Side-chain replacements in a nanobody designed against a Massilia head-tail adaptor protein

The target was a head-tail adaptor protein from Massilia, possibly a single domain of it.

Target sequence: MMNDRITLQRREAGEDRIGQPTQTWVDLAAVWAHVKFQTGAEAIRANAETSVVKASIRIRARQDVDAGMRAKFKTWLFEIKAPPLPDDRDPRFMFLVCEAVK

Starting nanobody, numbered sequentially: QVQLVESGGGLVQAGGSLRLSCAASGNLYRLKAMGWYRQTPGSQRELVATITVGRRSPAGNTNYVDSVKGRFTISGDNAKNTVYLQMSSLKPEDTAVYYCNLLDFDSGSWDWGAYWGQGTQVTVSS

Predicted complex (target, then binder):
Amino acid sequence: MMNDRITLQRREAGEDRIGQPTQTWVDLAAVWAHVKFQTGAEAIRANAETSVVKASIRIRARQDVDAGMRAKFKTWLFEIKAPPLPDDRDPRFMFLVCEAVK
Amino acid sequence: QVQLVESGGGLVQAGGSLRLSCAASGNLYRLKAMGWYRQTPGSQRELVATITVGRRSPAGNTNYVDSVKGRFTISGDNAKNTVYLQMSSLKPEDTAVYYCNLLDFDSGSWDWGAYWGQGTQVTVSS
């Protein structure tokens, strides 16, 4: 059951006042989700990855989400690390694999 | 634990072709994203092509950066845990170190891991 609310964001290219290229983040959509943080067993075995908070987010399938986009959840800001993975058990859903930015 | 072995890089003339391979070994879950990234000195690693493979999507859902669409083709052999990048109409700007990436996802626990190969050099001369 999806009880979590997230906001998907994408980058948009732009320019500053002197014409230099910039990148800004814009909200794409707010959606219902199931957010699951990766737990300590993987972090305890870890190497460089123990310093990184990882999560998986299940949402209804959609075609406008790609790697490099972000998901905001409560105070967390997640980077989506791979193209969405279809849910093997129910193709109406997909998984976003995420690392926290902050 | 999980190992990625890249092959197929090298030197080629502009307009030529190369085929990169990446074989994954180890205990892998059924739902995977594999792909190729590339990097030149002084730049960030750039996505080139990805393919997601799973029980319901064995042919894969593919994605390409715009600069390679129509020239590069990613394909997979799920039985061998191997992904290929067929590169054609190569240009000097395709010169880079190409890295294989595997993201391995467990649909039961929702745990995932990401793995990288050591890279293979592709050099396209004019």

All structures and binding effects described here were computed, and they await experimental confirmation.

The first variant combined p.Ala33Val, p.Thr52Asn and p.Trp110Phe. Binder Ala33 had grazed target Ala82 and Leu85, Thr52 had skirted the target's Pro83–Pro86 loop, and Trp110 had packed against target His34, Lys36, Ser56, Arg58 and Phe95. The calculation strongly disfavored the combination. Val33 packed on Leu85, while Asn52 and Phe110 kept their predecessors' partners, so the contacts offered no explanation.

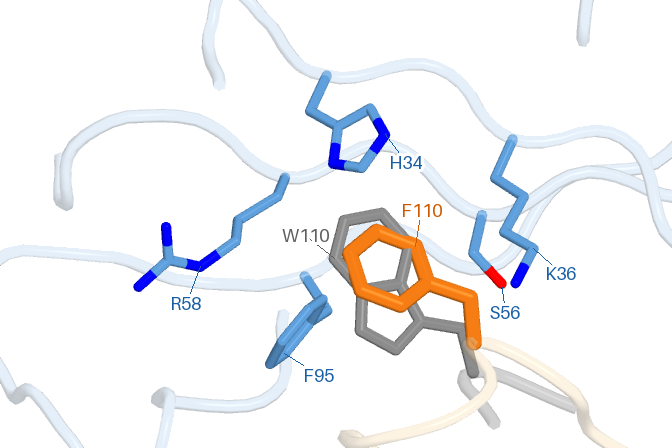
Replacement p.Trp110Phe beside target His34, Lys36, Ser56, Arg58 and Phe95, with the old side chain gray, the new one orange and target residues blue. Here and below, any dashes link polar atoms that lie close in one sampled model; a bond that most other predictions lack is treated as absent in the text.

In CDR3, p.Asp111Gly removed a side chain that had rested on target Gln38. This was predicted to be tolerated, without gain. Glycine hardly reached Gln38, suggesting that this contact contributed little. The starting design remained the parent sequence.

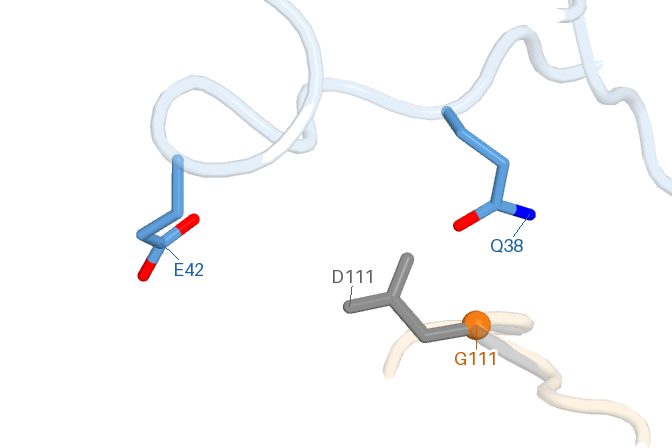
Replacement p.Asp111Gly near target Gln38 and Glu42.

Another variant joined p.Thr52Val, p.Arg56Gly and p.Asp111Ile. Binder Thr52 and Asp111 had lain by the target's Pro83–Pro86 loop and Gln38, respectively, and Arg56 had hydrogen-bonded to the backbone of target Asp88. The set was predicted to be severely damaging. No reliable binding arrangement emerged, and the replacements' separate effects were unresolved.

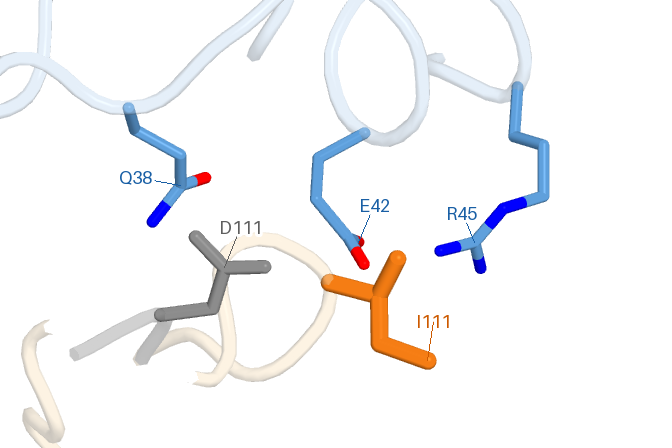
Replacement p.Asp111Ile, overlaid on the parent pose, near target Gln38, Glu42 and Arg45.

Replacement p.Trp112His altered a CDR3 residue that had packed against target Lys54, Lys81 and Val97–Glu99 and hydrogen-bonded to Gln38, Lys54 and Ala55. It was heavily disfavored by the calculation. The nanobody could not be placed with confidence, probably because the smaller, more polar imidazole could not cover the surface spanned by the indole.

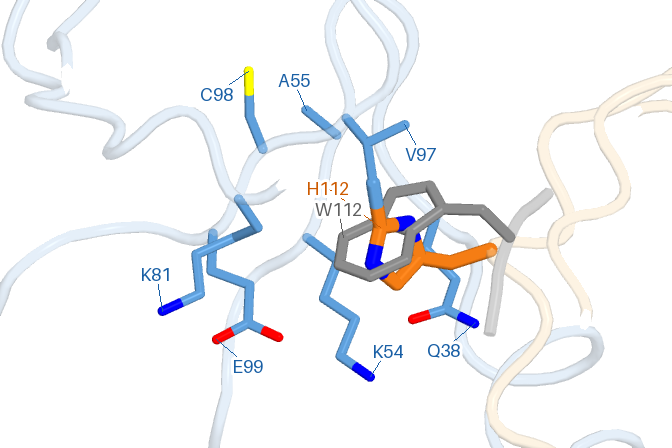
Replacement p.Trp112His among target Lys54, Ala55, Lys81 and Val97.

Replacements p.Lys32Asn, p.Phe105Gln and p.Ala114Tyr were made together. Binder Lys32 had brushed target Leu85, Phe105 had packed on target Leu85, Phe95 and Val97, and Ala114 had lacked a steady partner. The calculation disfavored them by a wide margin and gave no dependable pose. Putting a polar amide on a hydrophobic patch was one plausible cause.

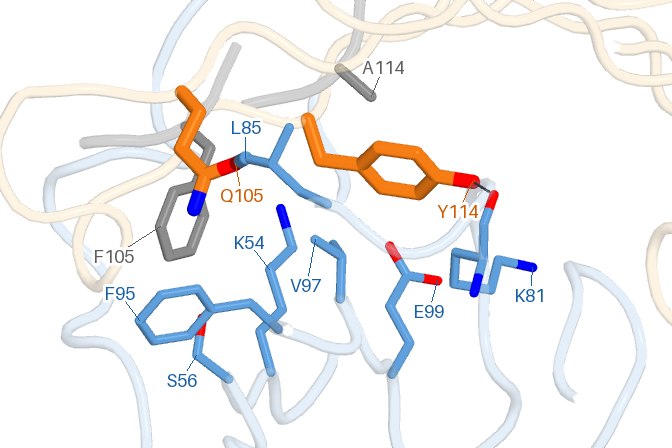
Replacements p.Phe105Gln and p.Ala114Tyr near target Lys54, Leu85, Phe95 and Val97.

With p.Gly113Pro, a ring replaced a CDR3 glycine that had only grazed target Lys54. The replacement was predicted to be advantageous and entered the parent sequence. Proline made no steady contact, but binder Trp112 gained a hydrogen bond to target Ser56 and binder Asn63 met target Ala67, while binder Leu103 left target Val97. The effect was presumably indirect, through the shape of the loop.

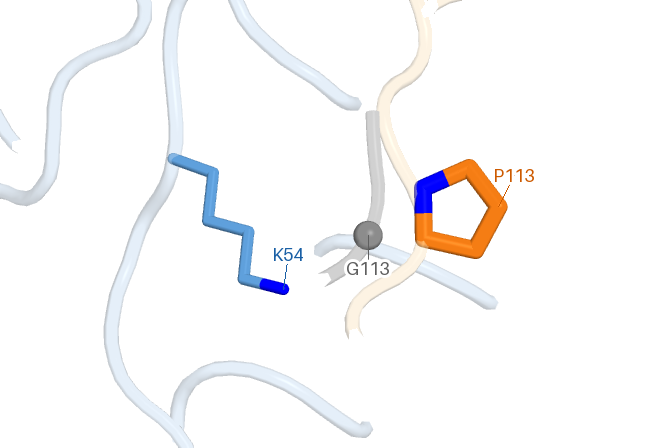
Replacement p.Gly113Pro near target Lys54.

The next variant carried p.Thr52Val, p.Ala59Val and p.Trp112Val. In the parent sequence, Thr52 had packed on target Pro83 and Leu85, Ala59 on target Gln63 and Pro84, and Trp112 on target Lys54 and Val97–Glu99. Severe damage was predicted, and the pose became uncertain. Loss of the indole was the likeliest cause, given the result with histidine.

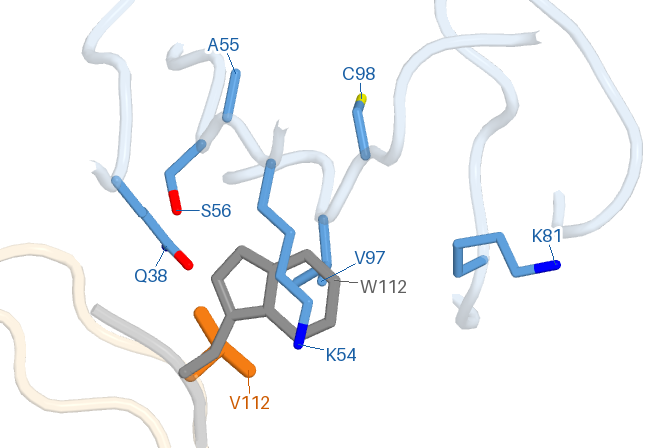
Replacement p.Trp112Val among target Lys54, Ser56, Val97 and Cys98.

Replacements p.Leu31Phe, p.Arg55Tyr and p.Phe105Met were then combined. Binder Leu31 had lightly touched target Pro86 and Asp88, Arg55 had brushed Asp88, and Phe105 had covered target Leu85, Phe95 and Val97. This variant was strongly disfavored by the calculation and had no credible pose. Flexible methionine may have substituted poorly for a flat ring, although it was not examined alone.

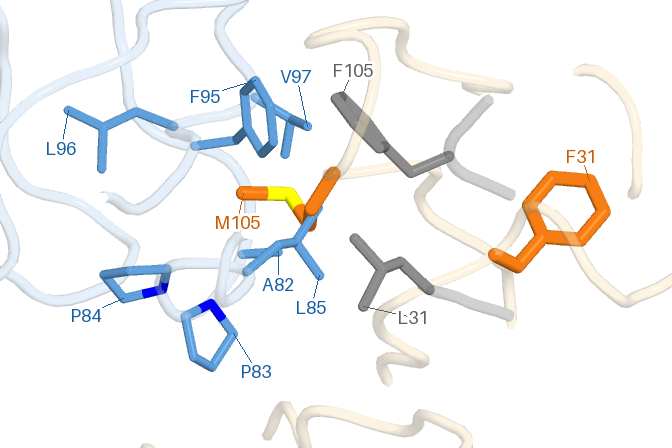
Replacements p.Phe105Met and p.Leu31Phe, overlaid on the parent pose, near target Leu85, Phe95 and Val97.

On its own, p.Thr52Val exchanged a hydroxyl for a methyl group where CDR2 had packed on target Pro83 and Leu85. The calculation favored it, and it joined Pro113 in the parent sequence. Valine kept both partners, and binder Asp111 gained hydrogen bonds to target Thr39. A nonpolar group of the same shape probably suited this hydrophobic loop better. The earlier variants containing Val52 had therefore probably suffered from their other replacements.

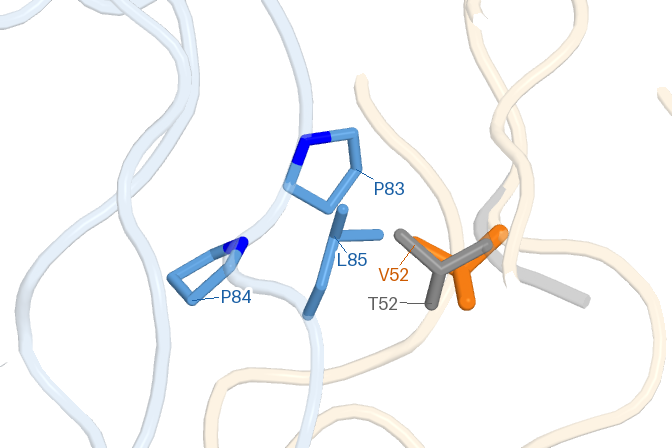
Replacement p.Thr52Val against target Pro83, Pro84 and Leu85.

Replacement p.Gly108Asp added a carboxylate where CDR3 had made only glancing contact with target Lys36. It was predicted to be neutral and was not retained. Asp108 formed a salt bridge with target Arg89, and binder Asn61 hydrogen-bonded to the backbone of target Pro84. The cost of desolvating the charges may have offset their attraction.

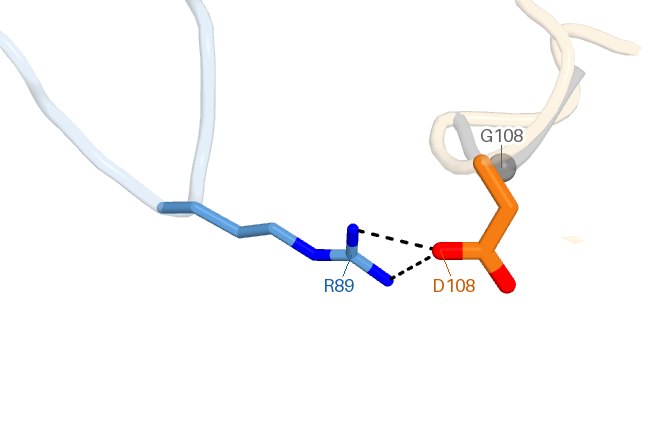
Replacement p.Gly108Asp beside target Arg89.

A further variant combined p.Ser107Asp, p.Gly108Asp and p.Pro113Lys. Binder Ser107 and Pro113 had lacked steady contacts, and Gly108 had grazed target Lys36. Together the replacements were favored by the calculation, and all three entered the parent sequence. Asp108 again paired with target Arg89, and Asp107 made a backbone hydrogen bond to that arginine despite lying near the like charge of target Asp88. Lys113 scarcely touched target Lys54. Binder Arg55 and Trp112 gained backbone hydrogen bonds to target Asp88 and Lys54, respectively, while binder Asn63 lost target Asp66. Fuller engagement of the Asp88–Arg89 loop may have helped, but no single replacement could be credited.

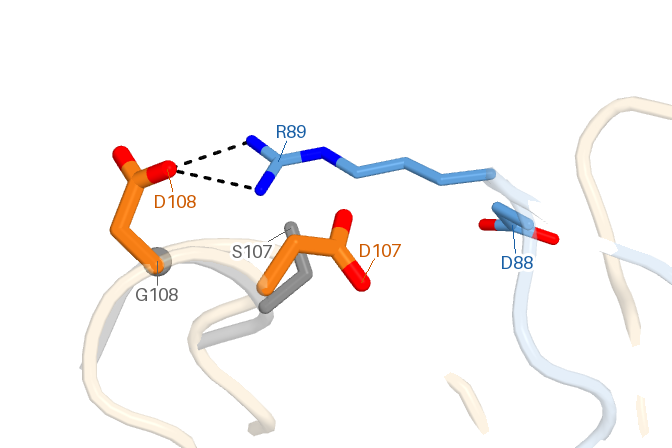
Replacements p.Ser107Asp and p.Gly108Asp beside target Asp88 and Arg89.

Replacement p.Val52Glu introduced a charge where valine had packed on target Pro83, Leu85 and Pro86. It was predicted to be highly damaging. No trustworthy pose was obtained, consistent with the cost of burying a longer, charged side chain against nonpolar residues.

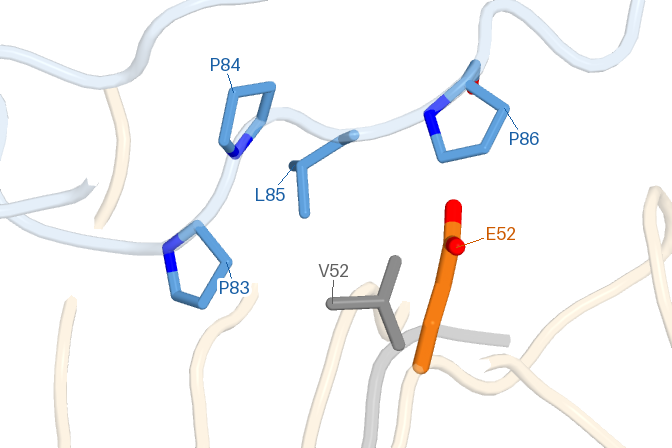
Replacement p.Val52Glu, overlaid on the parent pose, beside target Pro83 to Pro86.

Replacements p.Gly54Pro, p.Phe105Trp and p.Lys113His were introduced together. Binder Gly54 and Lys113 had brushed target Asp88 and Lys54, respectively, and Phe105 had packed on target Leu85, Phe95 and Val97. The calculation strongly disfavored this variant. The nanobody shifted, Trp105 kept only Val97, and the salt bridge to target Arg89 disappeared. Pro54 and His113 remained peripheral, so the bulkier ring was a plausible contributor.

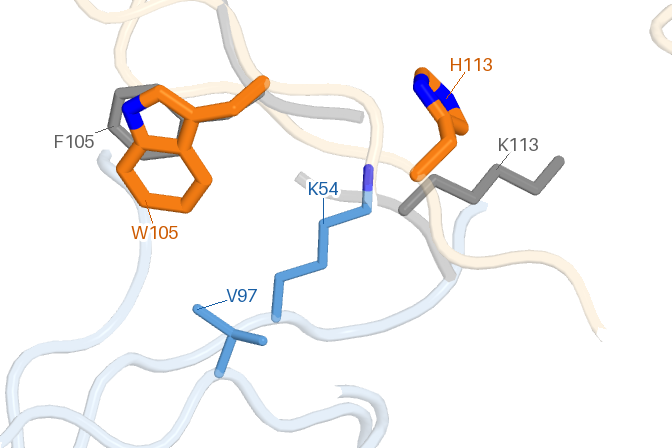
Replacements p.Phe105Trp and p.Lys113His near target Lys54 and Val97, with the parent binder overlaid on the new pose.

In p.Asp108Tyr, an aromatic residue replaced the salt-bridge partner of target Arg89. This was disfavored by the calculation. Tyrosine barely reached the arginine, and binder Trp112 lost its backbone hydrogen bond to target Lys54. Because aspartate alone had been no better than glycine, tyrosine's bulk may have mattered alongside the lost charge.

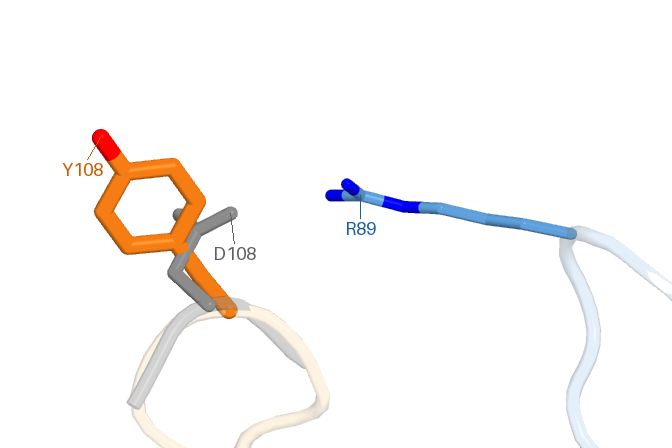
Replacement p.Asp108Tyr beside target Arg89.

Replacement p.Leu103His changed a CDR3 residue that had packed on target Leu85 and Val97. The calculation neither favored nor disfavored it, and leucine was kept. Histidine instead lay against target Ala82 and hydrogen-bonded to the backbone of target Lys81, apparently an even trade of nonpolar for polar contact.

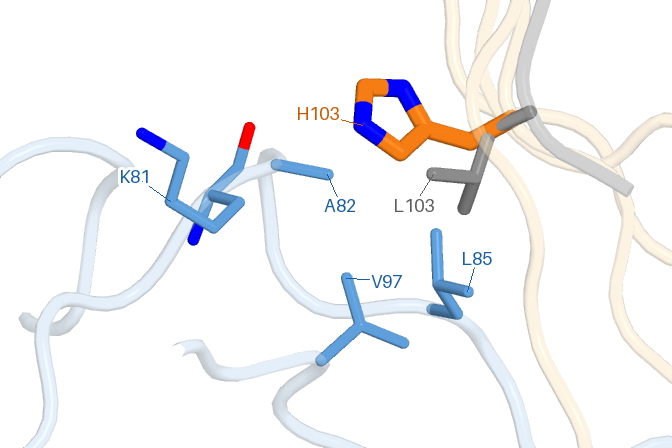
Replacement p.Leu103His among target Lys81, Ala82, Leu85 and Val97.

Made alone, p.Phe105Trp enlarged the ring that had covered target Leu85, Phe95 and Val97. The predicted effect was severely damaging. Tryptophan kept those partners and added target Ser56, but binder Trp112 lost its backbone hydrogen bond to target Lys54. The site seemed to fit phenylalanine closely, so that extra bulk disturbed the surrounding loop.

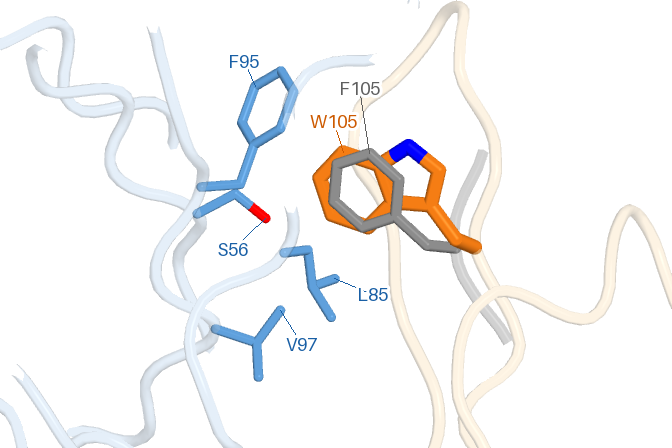
Replacement p.Phe105Trp among target Ser56, Leu85, Phe95 and Val97.

Replacement p.Val52Met lengthened the side chain that had nestled against target Pro83, Leu85 and Pro86. The calculation disfavored it sharply. Methionine lost Pro83 and Leu85, packing on Pro86 and Asp88, and binder Arg55 lost its backbone hydrogen bond to Asp88. Hydrophobicity without a compact shape appeared insufficient.

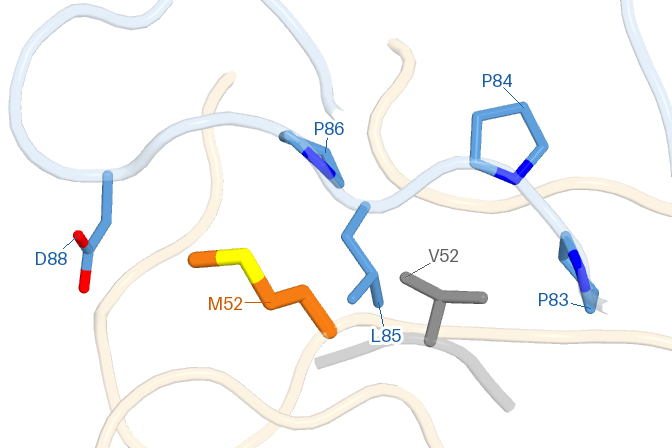
Replacement p.Val52Met beside target Pro83, Leu85, Pro86 and Asp88.

In CDR1, p.Lys32Glu reversed the charge of a residue that had packed on target Leu85 and formed a salt bridge with target Asp88. It was predicted to be very damaging. The pose was no longer well defined, probably because attraction to Asp88 had become repulsion.

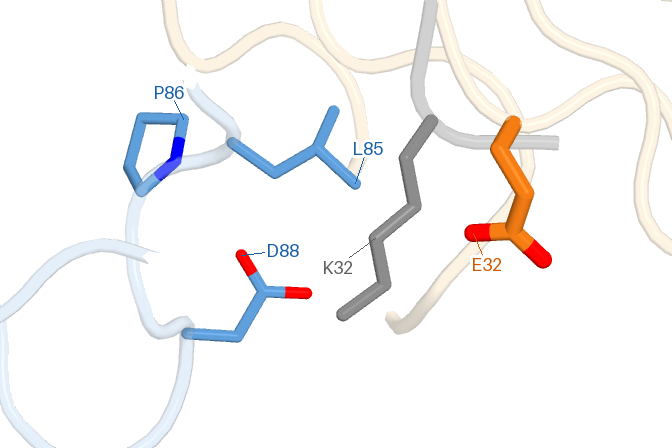
Replacement p.Lys32Glu near target Leu85, Pro86 and Asp88.

The best design differed from the start by p.Thr52Val, p.Ser107Asp, p.Gly108Asp and p.Gly113Lys. It was strongly favored over the start by the calculation, and its interface was modelled with confidence.

Best sequence: QVQLVESGGGLVQAGGSLRLSCAASGNLYRLKAMGWYRQTPGSQRELVATIVVGRRSPAGNTNYVDSVKGRFTISGDNAKNTVYLQMSSLKPEDTAVYYCNLLDFDDDSWDWKAYWGQGTQVTVSS

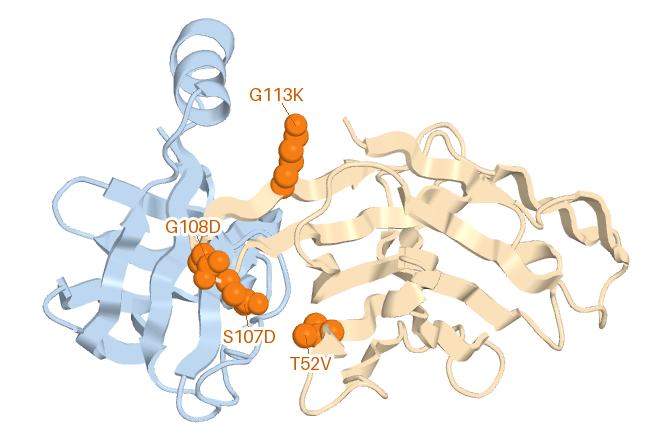
The final complex, with the target pale blue, the binder pale orange and side chains differing from the start as orange spheres.

Overall, the predictions favored an interface carried by three CDR3 aromatic residues on the target's strands. Binder position 112 called for tryptophan across target Lys54, Lys81 and Val97–Glu99, and position 105 for phenylalanine on target Leu85, Phe95 and Val97. Binder Trp110 lay against target His34, Lys36, Ser56, Arg58 and Phe95, although it was never changed alone. Along the target's loop, the predictions favored a compact nonpolar residue at binder position 52 against Pro83, Leu85 and Pro86, and a positive charge at position 32 facing Asp88. Aspartates at binder positions 107 and 108 near target Arg89 were favored as a group with Lys113, whereas positions 103 and 111 allowed some latitude. The calculations argued against shrinking Trp112, enlarging Phe105, placing long or charged side chains at position 52, putting tyrosine at position 108, and presenting an acid to target Asp88 from position 32.